# Side-chain edits to an antibody Fv against a Pseudomonas phage tail assembly chaperone-like protein

The binder covered two helical stretches and an adjoining loop of a phage tail assembly chaperone-like domain-containing protein from Pseudomonas. This surface mixed hydrophobic side chains with acidic groups and exposed backbone. All structures and outcomes were computed, and none was confirmed by experiment.

Target sequence: MNDVSIDVFPSLIPSKEGLELLEWSSIRVRRDQLLRETDHTQVQDCPLSDVQRTQAAAYRKLLRDVPQDVGDPFTVVWPEMPAFLQYSK

Starting design: VH: QVQLVQSGAEVKKPGSSVKVSCKASGYSLSLQYIHWVRQAPGQGLEWIGWILPFFGQTEYNEKFKGKATITADESTNTAYMELSSLRSEDTAVYYCARSEKGRRIAYWGQGTLVTVSS VL: DIQMTQSPSTLSASVGDRVTITCRSSQSLLSYDGNNFLEWYQQKPGKAPKLLIYKASNLQSGVPARFSGSGSGTEFTLTISSLQPDDFATYYCFQRYSLPYTFGQGTKVEVK

Predicted starting complex, target first:
């Protein structure tokens, strides 16, 4: 009888490390998507005010820094996208 | 040279409110995390929350939600923390502090003593 | 919340001594990229805290080389290799791994 569910019954609950790796992958995907959605703000022809250019650059820097600057992936507080970027698409 | 200068000491009655200011010189607060930390007399340090002033975005320690409100005024390069419904246990020194590269908290104001007594 | 416990609570030492302060966290502060989100602060009476060490072992700019940090996961150590008169103060560890951020209760280093 090889009821492997007793002896080598793998936990159906992922390890803390495994859940963290999955969450980090999700974080990088979200960061990259938000960067792609704002790439247009980085070309010289984009019709933005000086303040809007500063906001876009700052937002993008905060996004790039998220994976390096936070420890716990489950408590990431994402920088809010400036309102003028949410409509520009 | 980065400097954070806080408003002066306050003596308040229970039930009132107080607003502590934190004015930066030598750089803009706009794109930096500004933290608030308290220290009750003879006690250790407690993190209250932060604001990212340019975005108006805040995060609070749940212990202080409803007690503390963190704001910023970019035109005066000043962050604020308001404490409401003051009680004697709110007596403490309150610090503002700015993060730098890697979000480590490197620059601190001189502290503001808030005393709540009847 | 991650609890941070320092030992000892008070330490008596003389100028020139090697001083070691320990900080234990209730959860690991080690992120997947190998960084520990642990900082050390120095505070003198009536003054604001001063950052000494970030990410467990990195010396903040302007901090004397006699200060060092070590450890990983749940146990961390601040070491002062040769105590100077300016080093009598209270030291705090601080985790910035997970919200809410929390400090240790502090270790007072005082004249023997």
């Amino acid at each position: 009888m090889n009821d492997v569910s007793i002896d080598v019954f793998p936990s159906l609950i992922p390890s803390k490390e495994g859940l963290e790796l999955l969450e980090w992958s999700s974080i990088r995907v979200r960061r990259d998507q938000l960067l792609r959605e704002t790439d247009h703000t980085q070309v010289q022809d984009c019709p933005l005010s000086d303040v809007q250019r500063t906001q876009a650059a700052a937002y993008r820097k905060l996004l790039r820094d998220v994976p390096q600057d936070v420890g716990d992936p489950f408590t990431v507080v994402w920088p809010e996208m400036p309102a003028f970027l949410q409509y520009s698409k | 040279q980065v400097q954070l200068v806080q408003s002066g000491a306050e003596v308040k009655k229970p039930g009132s409110s107080v607003k502590v200011s934190c004015k930066a010189s030598g750089y803009s607060l706009s794109l930096q995390y500004i933290h608030w930390v308290r220290q009750a007399p003879g006690q250790g340090l407690e993190w209250i929350g932060w604001i990212l002033p340019f975005f108006g975005q805040t995060e609070y320690n749940e212990k202080f939600k409803g007690k503390a409100t963190i704001t910023a005024d970019e035109s005066t390069n000043t962050a604020y923390m308001e404490l409401s419904s003051l009680r004697s246990e709110d007596t403490a020194v309150y610090y503002c502090a700015r993060s730098e590269k890697g979000r480590r908290i490197a620059y601190w104001g001189q502290g503001t003593l808030v005393t709540v007594s009847s | 919340d991650i609890q941070m416990t320092q030992s000892p609570s008070t330490l008596s030492a003389s100028v020139g001594d090697r001083v070691t302060i320990t900080c234990r966290s209730s959860q690991s502060l080690l992120s997947y990229d190998g960084n520990n989100f642990l900082e050390w602060y120095q505070q003198k009476p009536g003054k604001a805290p001063k950052l000494l060490i970030y990410k467990a072992s990195n010396l903040q700019s302007g901090v004397p080389a006699r200060f060092s940090g070590s450890g990983s996961g749940t146990e961390f150590t601040l070491t002062i290799s040769s105590l100077q008169p300016d080093d009598f103060a209270t030291y705090y560890c601080f985790q910035r791994y997970s919200l809410p951020y929390t400090f240790g209760q502090g270790t007072k280093v005082e004249v023997k």

Numbering is sequential along each chain and follows no antibody scheme. Binder residues are marked heavy or light, and all others belong to the target. Each variant was made from the best design so far and compared with it.

## 1. Light 33

Phenylalanine was put in place of light Asp33, which had no steady target contact. Under this variant, interaction with the target was predicted to be about the same, and the starting design was kept. The ring lay against Trp24, Arg28 and Pro67, and light Lys55 gained a hydrogen bond to the Gln68 backbone. Light Tyr32 lost its bond to Arg28, perhaps offsetting these gains.

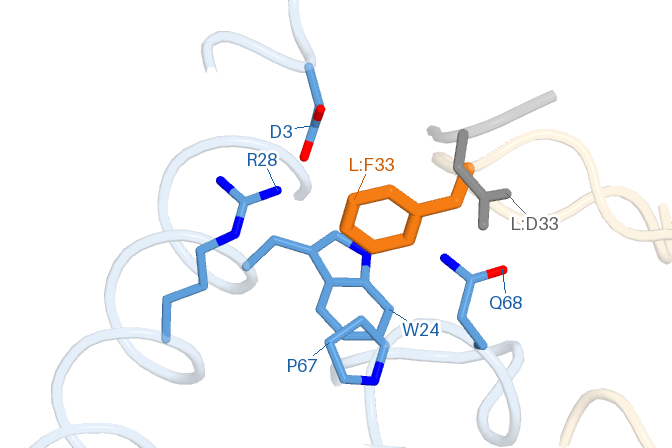
Phenylalanine in place of light Asp33 near Trp24, Arg28 and Pro67, with the old side chain gray, the new one orange and target residues blue. Each close-up shows one of several predicted models, with close polar atoms joined by dashes; the discussion ignores those that don't recur across predictions.

## 2. Heavy 54 and 103, light 97

This variant had histidine in place of heavy Phe54, tyrosine in place of heavy Arg103 and asparagine in place of light Tyr97. The old residues touched Gln55, Asp69 and Gly71–Asp72, respectively, and light Tyr97 hydrogen-bonded to Glu20 and the Asp72 backbone. Versus the starting design, it was predicted to bind far worse. No reliable complex emerged, leaving the cause open.

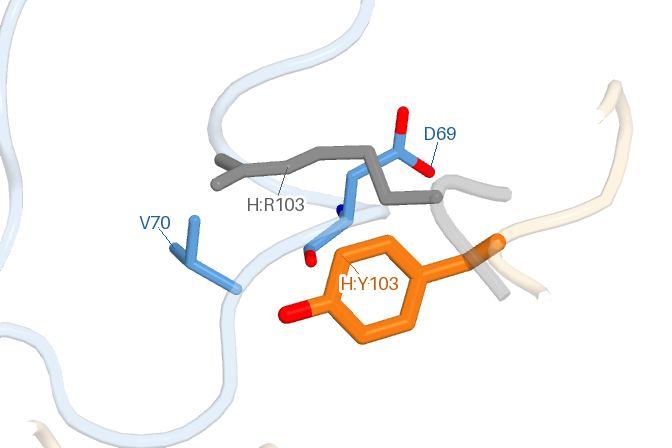
Tyrosine in place of heavy Arg103 near Asp69 and Val70, overlaid on the earlier design's pose.

## 3. Heavy 54, light 37

Histidine in place of heavy Phe54, beside Gln55, was paired with valine in place of light Phe37, which covered Asp69, Val70 and Gly71. When these were introduced, predicted binding was greatly weakened. The binder's placement was uncertain, although valine may have been too short to cover that stretch.

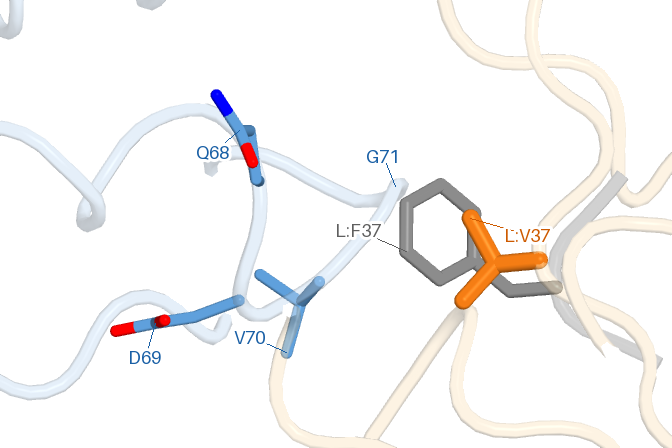
Valine in place of light Phe37 near Asp69, Val70 and Gly71.

## 4. Heavy 103, light 55 and 97

The edits were asparagine in place of heavy Arg103, serine in place of light Lys55 and lysine in place of light Tyr97. The originals met Asp69, grazed Gln68 and gripped Glu20, Gly71 and Asp72, respectively. Under this variant, interaction was predicted to be strongly disfavoured. Without a dependable structure, no single edit could be blamed.

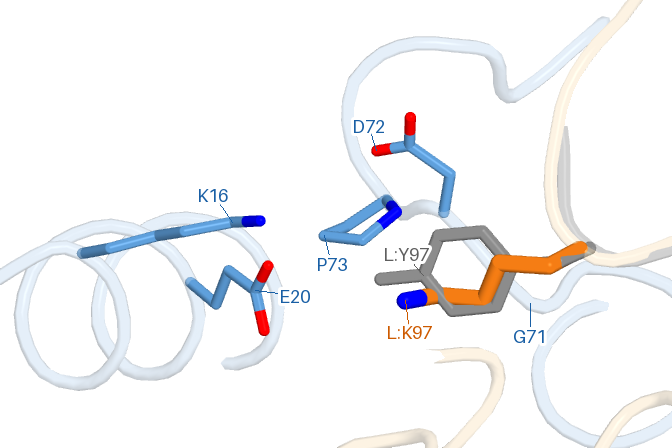
Lysine in place of light Tyr97 near Glu20, Gly71 and Asp72.

## 5. Heavy 54, light 33 and 35

Methionine in place of heavy Phe54, which touched Gln55, accompanied phenylalanine in place of light Asp33 and aspartate in place of light Asn35, neither previously in steady contact. Versus the starting design, the variant was predicted to bind better, and all three edits were carried forward.

The methionine reached Gln55 and Ala58, the phenylalanine met Trp24 and Pro67, and the aspartate brushed Gln68. Light Tyr32 again lost its bond to Arg28. A flexible methionine may have fitted the helix more closely, but its contribution was not isolated.

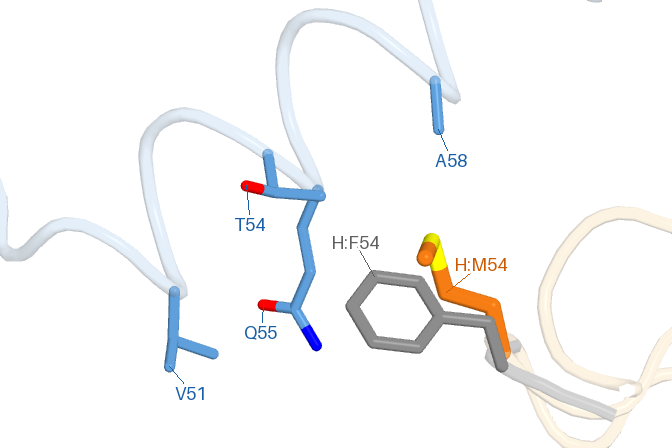
Methionine in place of heavy Phe54 near Thr54, Gln55 and Ala58.

## 6. Heavy 33

Tryptophan was put in place of heavy Tyr33, which only grazed Leu62. When it was introduced, predicted binding was essentially unchanged, and variant 5 was kept. The larger ring rested on Leu62, apparently to little benefit.

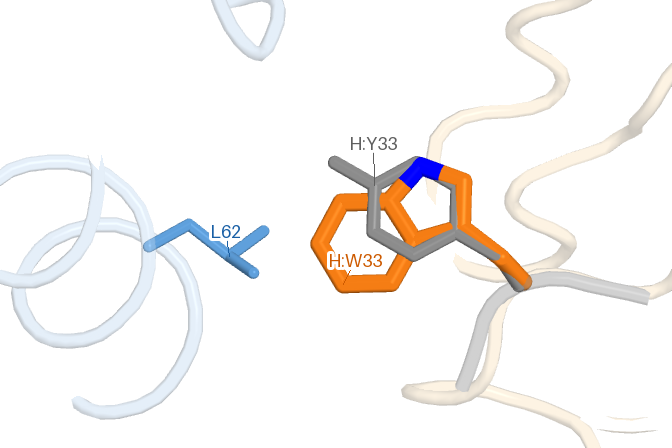
Tryptophan in place of heavy Tyr33 near Leu62.

## 7. Heavy 57 and 103, light 33

This variant had histidine in place of heavy Gln57, lysine in place of heavy Arg103 and tyrosine in place of light Phe33. The glutamine hydrogen-bonded to the backbone of Trp78 and Glu80, the arginine touched Asp69, and the phenylalanine met Trp24 and Pro67. Under these edits, interaction was predicted to be strongly disfavoured. No trustworthy pose resulted, and loss of the glutamine's bonds was only one possible cause.

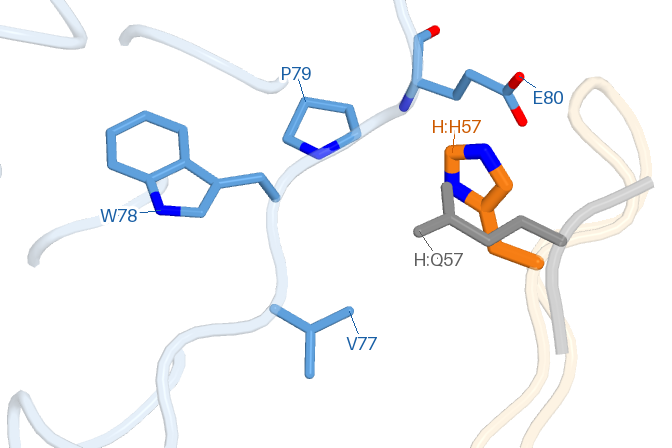
Histidine in place of heavy Gln57 near Trp78, Pro79 and Glu80.

## 8. Light 32 and 37

Histidine in place of light Tyr32, which touched Leu21 and Trp24, came with leucine in place of light Phe37, which covered Asp69 through Gly71. Versus the best design so far, the pair was predicted to bind worse. Histidine retained only Trp24 and leucine only Val70. Reduced coverage probably outweighed a new hydrogen bond from light Tyr97 to the Gly71 backbone.

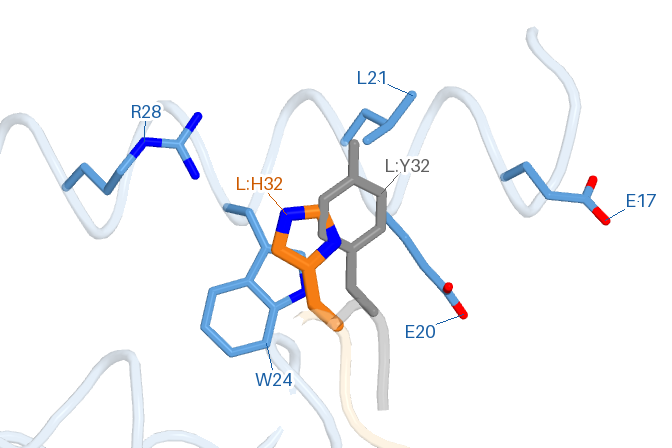
Histidine in place of light Tyr32 near Leu21 and Trp24.

## 9. Heavy 55

Valine was put in place of heavy Phe55, which lay against Tyr59, Leu62 and Pro82. When it was introduced, predicted binding improved, and the edit was carried forward.

Valine touched Glu80 and Pro82, while heavy Leu52 took over Leu62 and heavy Met54 reached Tyr59. Heavy Glu74, in the framework, gained a hydrogen bond to Gln55. The smaller side chain probably let its neighbours settle closer to the helix.

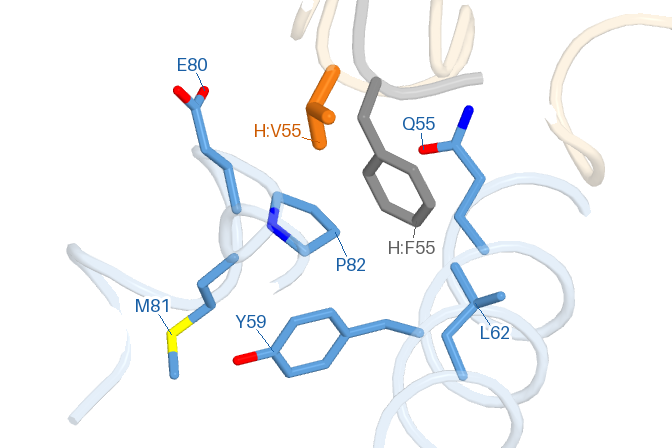
Valine in place of heavy Phe55 near Tyr59, Leu62, Glu80 and Pro82.

## 10. Heavy 102, light 33 and 97

The edits were isoleucine in place of heavy Gly102, methionine in place of light Phe33 and glutamate in place of light Tyr97. The originals grazed Asp69, met Trp24 and Pro67, and lay along Gly71–Asp72, respectively. Under this variant, interaction was predicted to be strongly disfavoured. No reliable pose was found, although glutamate near the acidic Glu20 and Asp72 was a plausible liability.

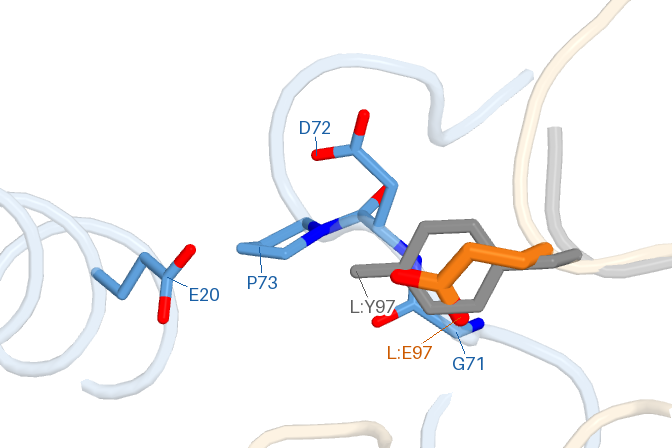
Glutamate in place of light Tyr97 near Glu20, Gly71 and Asp72.

## 11. Heavy 33 and 99

Tryptophan in place of heavy Tyr33, which brushed Leu62 and Pro79, was combined with alanine in place of heavy Ser99, which had no steady contact. Versus the best design so far, the pair was predicted to bind better, and both edits were carried forward.

Tryptophan lay on Pro79, while alanine stayed out of contact. Heavy Arg103 gained a salt bridge and a backbone hydrogen bond to Asp69, and heavy Leu31 reached Gln55. Light Arg96 and light Ser98 each lost a hydrogen bond, and light Phe33 left Pro67. Tryptophan alone had made little difference in variant 6, so the gain may have required the alanine, the earlier valine, or both.

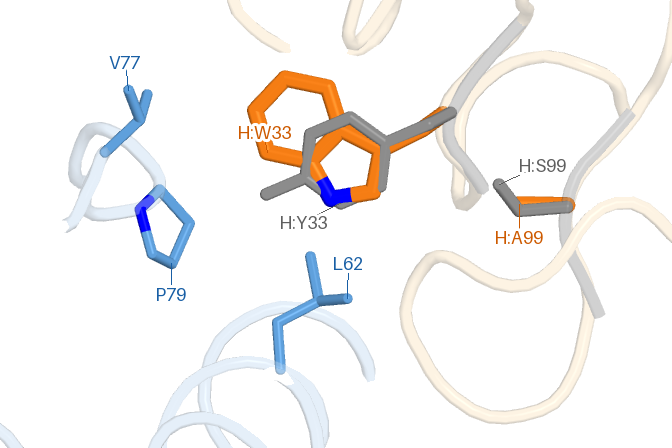
Tryptophan in place of heavy Tyr33 and alanine in place of heavy Ser99, with Leu62, Val77 and Pro79.

## 12. Heavy 31 and 103, light 33

Tryptophan was put in place of heavy Leu31, heavy Arg103 and light Phe33. The leucine touched Thr54, Gln55 and Ala58, the arginine bonded to Asp69 and the Val77 backbone, and the phenylalanine met Trp24. When these edits were introduced, predicted binding was greatly weakened.

Light Trp33 kept Trp24, but heavy Trp31 lost Gln55 and heavy Trp103 only skimmed its surroundings. Losing the arginine's salt bridge and hydrogen bonds probably contributed.

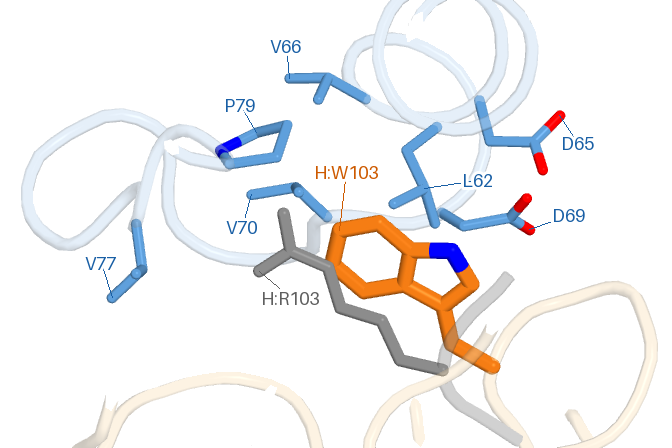
Tryptophan in place of heavy Arg103 near Leu62, Asp65, Asp69 and Val77.

## 13. Heavy 55

Phenylalanine was put back in place of heavy Val55, which touched Glu80 and Pro82. Under this variant, interaction was predicted to be strongly disfavoured. The ring regained Tyr59 and Leu62, but heavy Trp33 shifted from Pro79 to Leu62, and heavy Leu31 lost Thr54 and Gln55. As variant 9 had suggested, bulk here seemed to keep neighbouring residues from seating well.

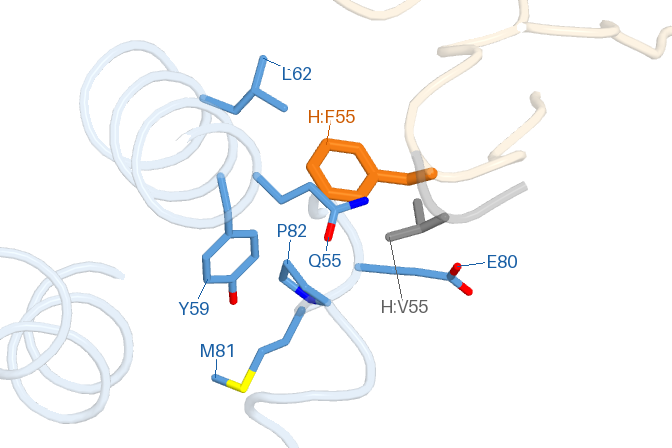
Phenylalanine in place of heavy Val55 near Tyr59, Leu62, Glu80 and Pro82.

## 14. Heavy 102

Tyrosine was put in place of heavy Gly102, which brushed Asp65 and Asp69. Versus the best design so far, it was predicted to bind worse. The ring reached Gln68, but heavy Arg103 lost hydrogen bonds to Asp69 and Val77. Glycine's small size or flexibility may have helped position that arginine.

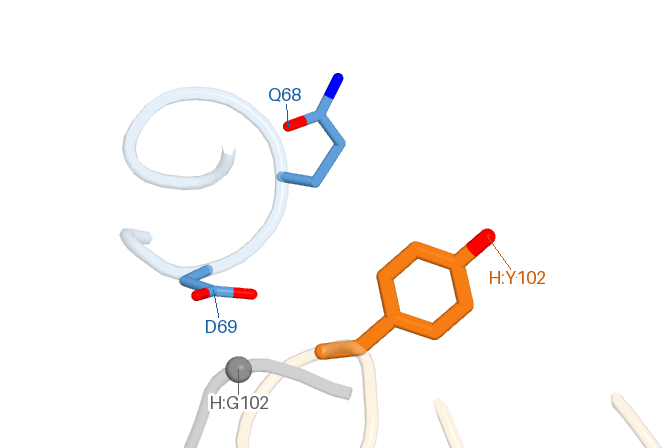
Tyrosine in place of heavy Gly102 near Gln68 and Asp69, with the old binder overlaid on the new pose.

## 15. Heavy 104, light 97

Leucine in place of heavy Arg104, which grazed Asp69, accompanied arginine in place of light Tyr97, which lay on Gly71–Asp72 and bonded to their backbone. When these were introduced, predicted binding was greatly weakened. Both positions kept similar contacts, while heavy Glu59 and light Leu99 lost Val77 and light Ser98 lost Asp72. The contacts did not clearly explain so large a drop.

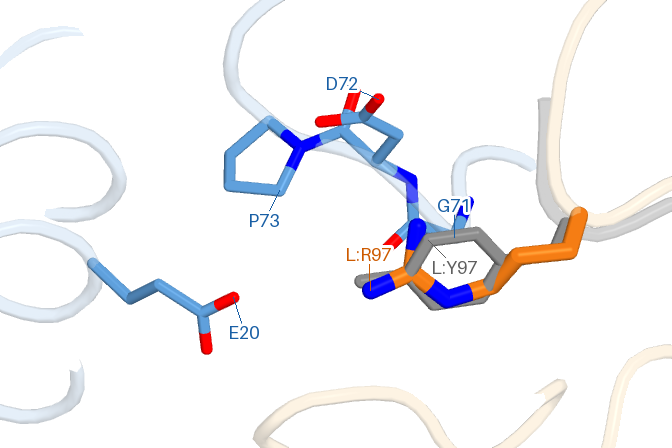
Arginine in place of light Tyr97 near Glu20, Gly71 and Asp72.

## 16. Heavy 57, light 31 and 32

This variant had tyrosine in place of heavy Gln57, threonine in place of light Ser31 and glutamine in place of light Tyr32. The originals bonded to the Trp78 and Glu80 backbone, brushed Gly71, and covered Leu21 and Trp24, respectively. Under these edits, interaction was predicted to be strongly disfavoured. The pose was too uncertain to separate their effects.

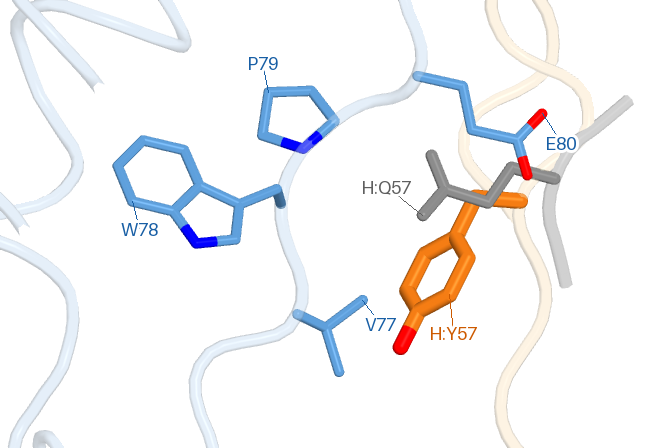
Tyrosine in place of heavy Gln57 near Trp78, Pro79 and Glu80, overlaid on the earlier design's pose.

## 17. Light 98

Asparagine was put in place of light Ser98, which touched Asp72. Versus the best design so far, it was predicted to bind about equally well, and serine was kept. Asparagine added a hydrogen bond to Asp72, perhaps merely replacing one with water.

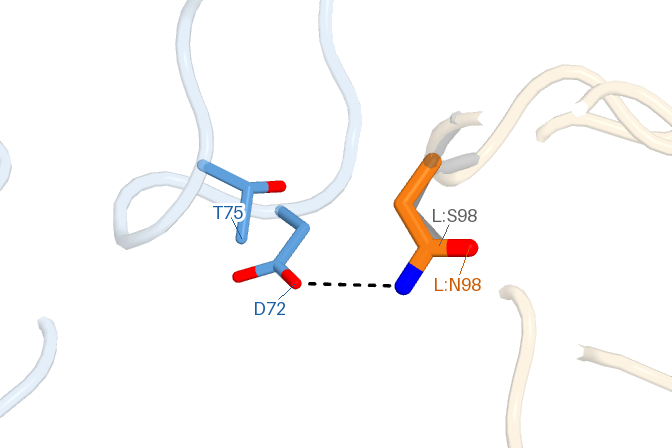
Asparagine in place of light Ser98 near Asp72 and Thr75.

## 18. Heavy 102 and 104, light 32

Lysine was put in place of both heavy Gly102 and heavy Arg104, and methionine in place of light Tyr32. The heavy residues grazed Asp69, the glycine also brushing Asp65, while the tyrosine covered Leu21 and Trp24. When these edits were introduced, predicted binding was weakened.

Methionine added Glu17 and Glu20, but neither lysine made firm contact. Heavy Arg103 lost the same hydrogen bonds as in variant 14, again suggesting that the glycine mattered.

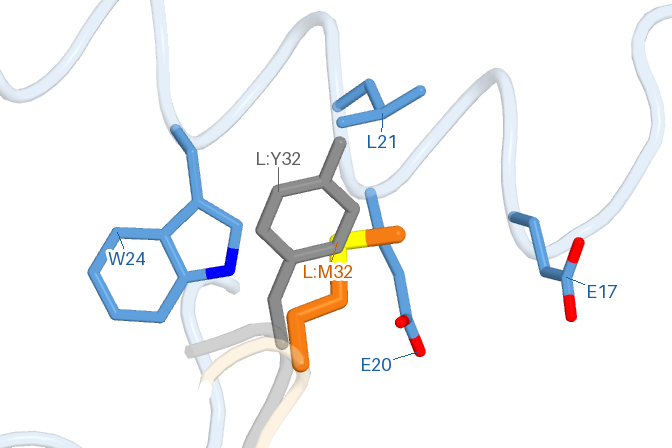
Methionine in place of light Tyr32 near Glu17, Glu20, Leu21 and Trp24.

## The final design and the target's preferences

Variant 11 was the best overall and was predicted to bind far better than the start, with a confidently modelled interface. It carried heavy Trp33, Met54, Val55 and Ala99, and light Phe33 and Asp35.

Final design: VH: QVQLVQSGAEVKKPGSSVKVSCKASGYSLSLQWIHWVRQAPGQGLEWIGWILPMVGQTEYNEKFKGKATITADESTNTAYMELSSLRSEDTAVYYCARAEKGRRIAYWGQGTLVTVSS VL: DIQMTQSPSTLSASVGDRVTITCRSSQSLLSYFGDNFLEWYQQKPGKAPKLLIYKASNLQSGVPARFSGSGSGTEFTLTISSLQPDDFATYYCFQRYSLPYTFGQGTKVEVK

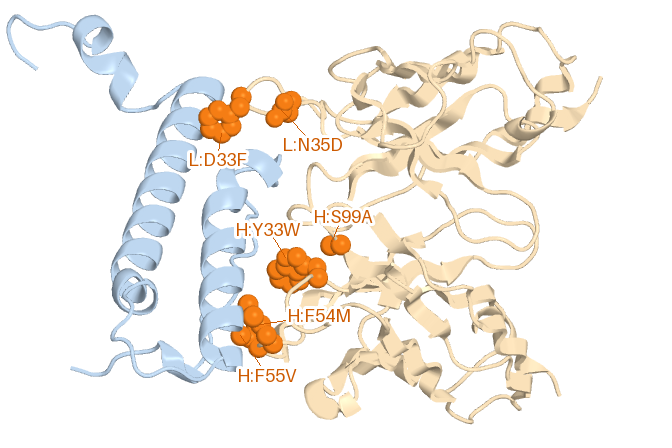
The final complex, with the target pale blue, the binder pale orange and side chains that differ from the start as orange spheres.

The predictions favoured a compact hydrophobic fit against the Thr54–Leu62 helix and Pro79–Pro82. Valine at heavy 55 had the clearest support, alongside heavy Leu31, Trp33, Leu52 and Met54. They also favoured keeping heavy Arg103 at Asp69, glycine at heavy 102, and heavy Gln57 on the Trp78 and Glu80 backbone. Aromatic rings appeared to suit light 32 over Leu21 and Trp24, and light 37 and 97 along Asp69–Asp72. Support for these rings, the arginine and the glutamine came from combined edits and was less certain.

The predictions argued against phenylalanine at heavy 55, bulk at heavy 102, and combinations that removed heavy Arg103 or light Tyr97. Added contacts offered little when they disturbed those of neighbouring residues.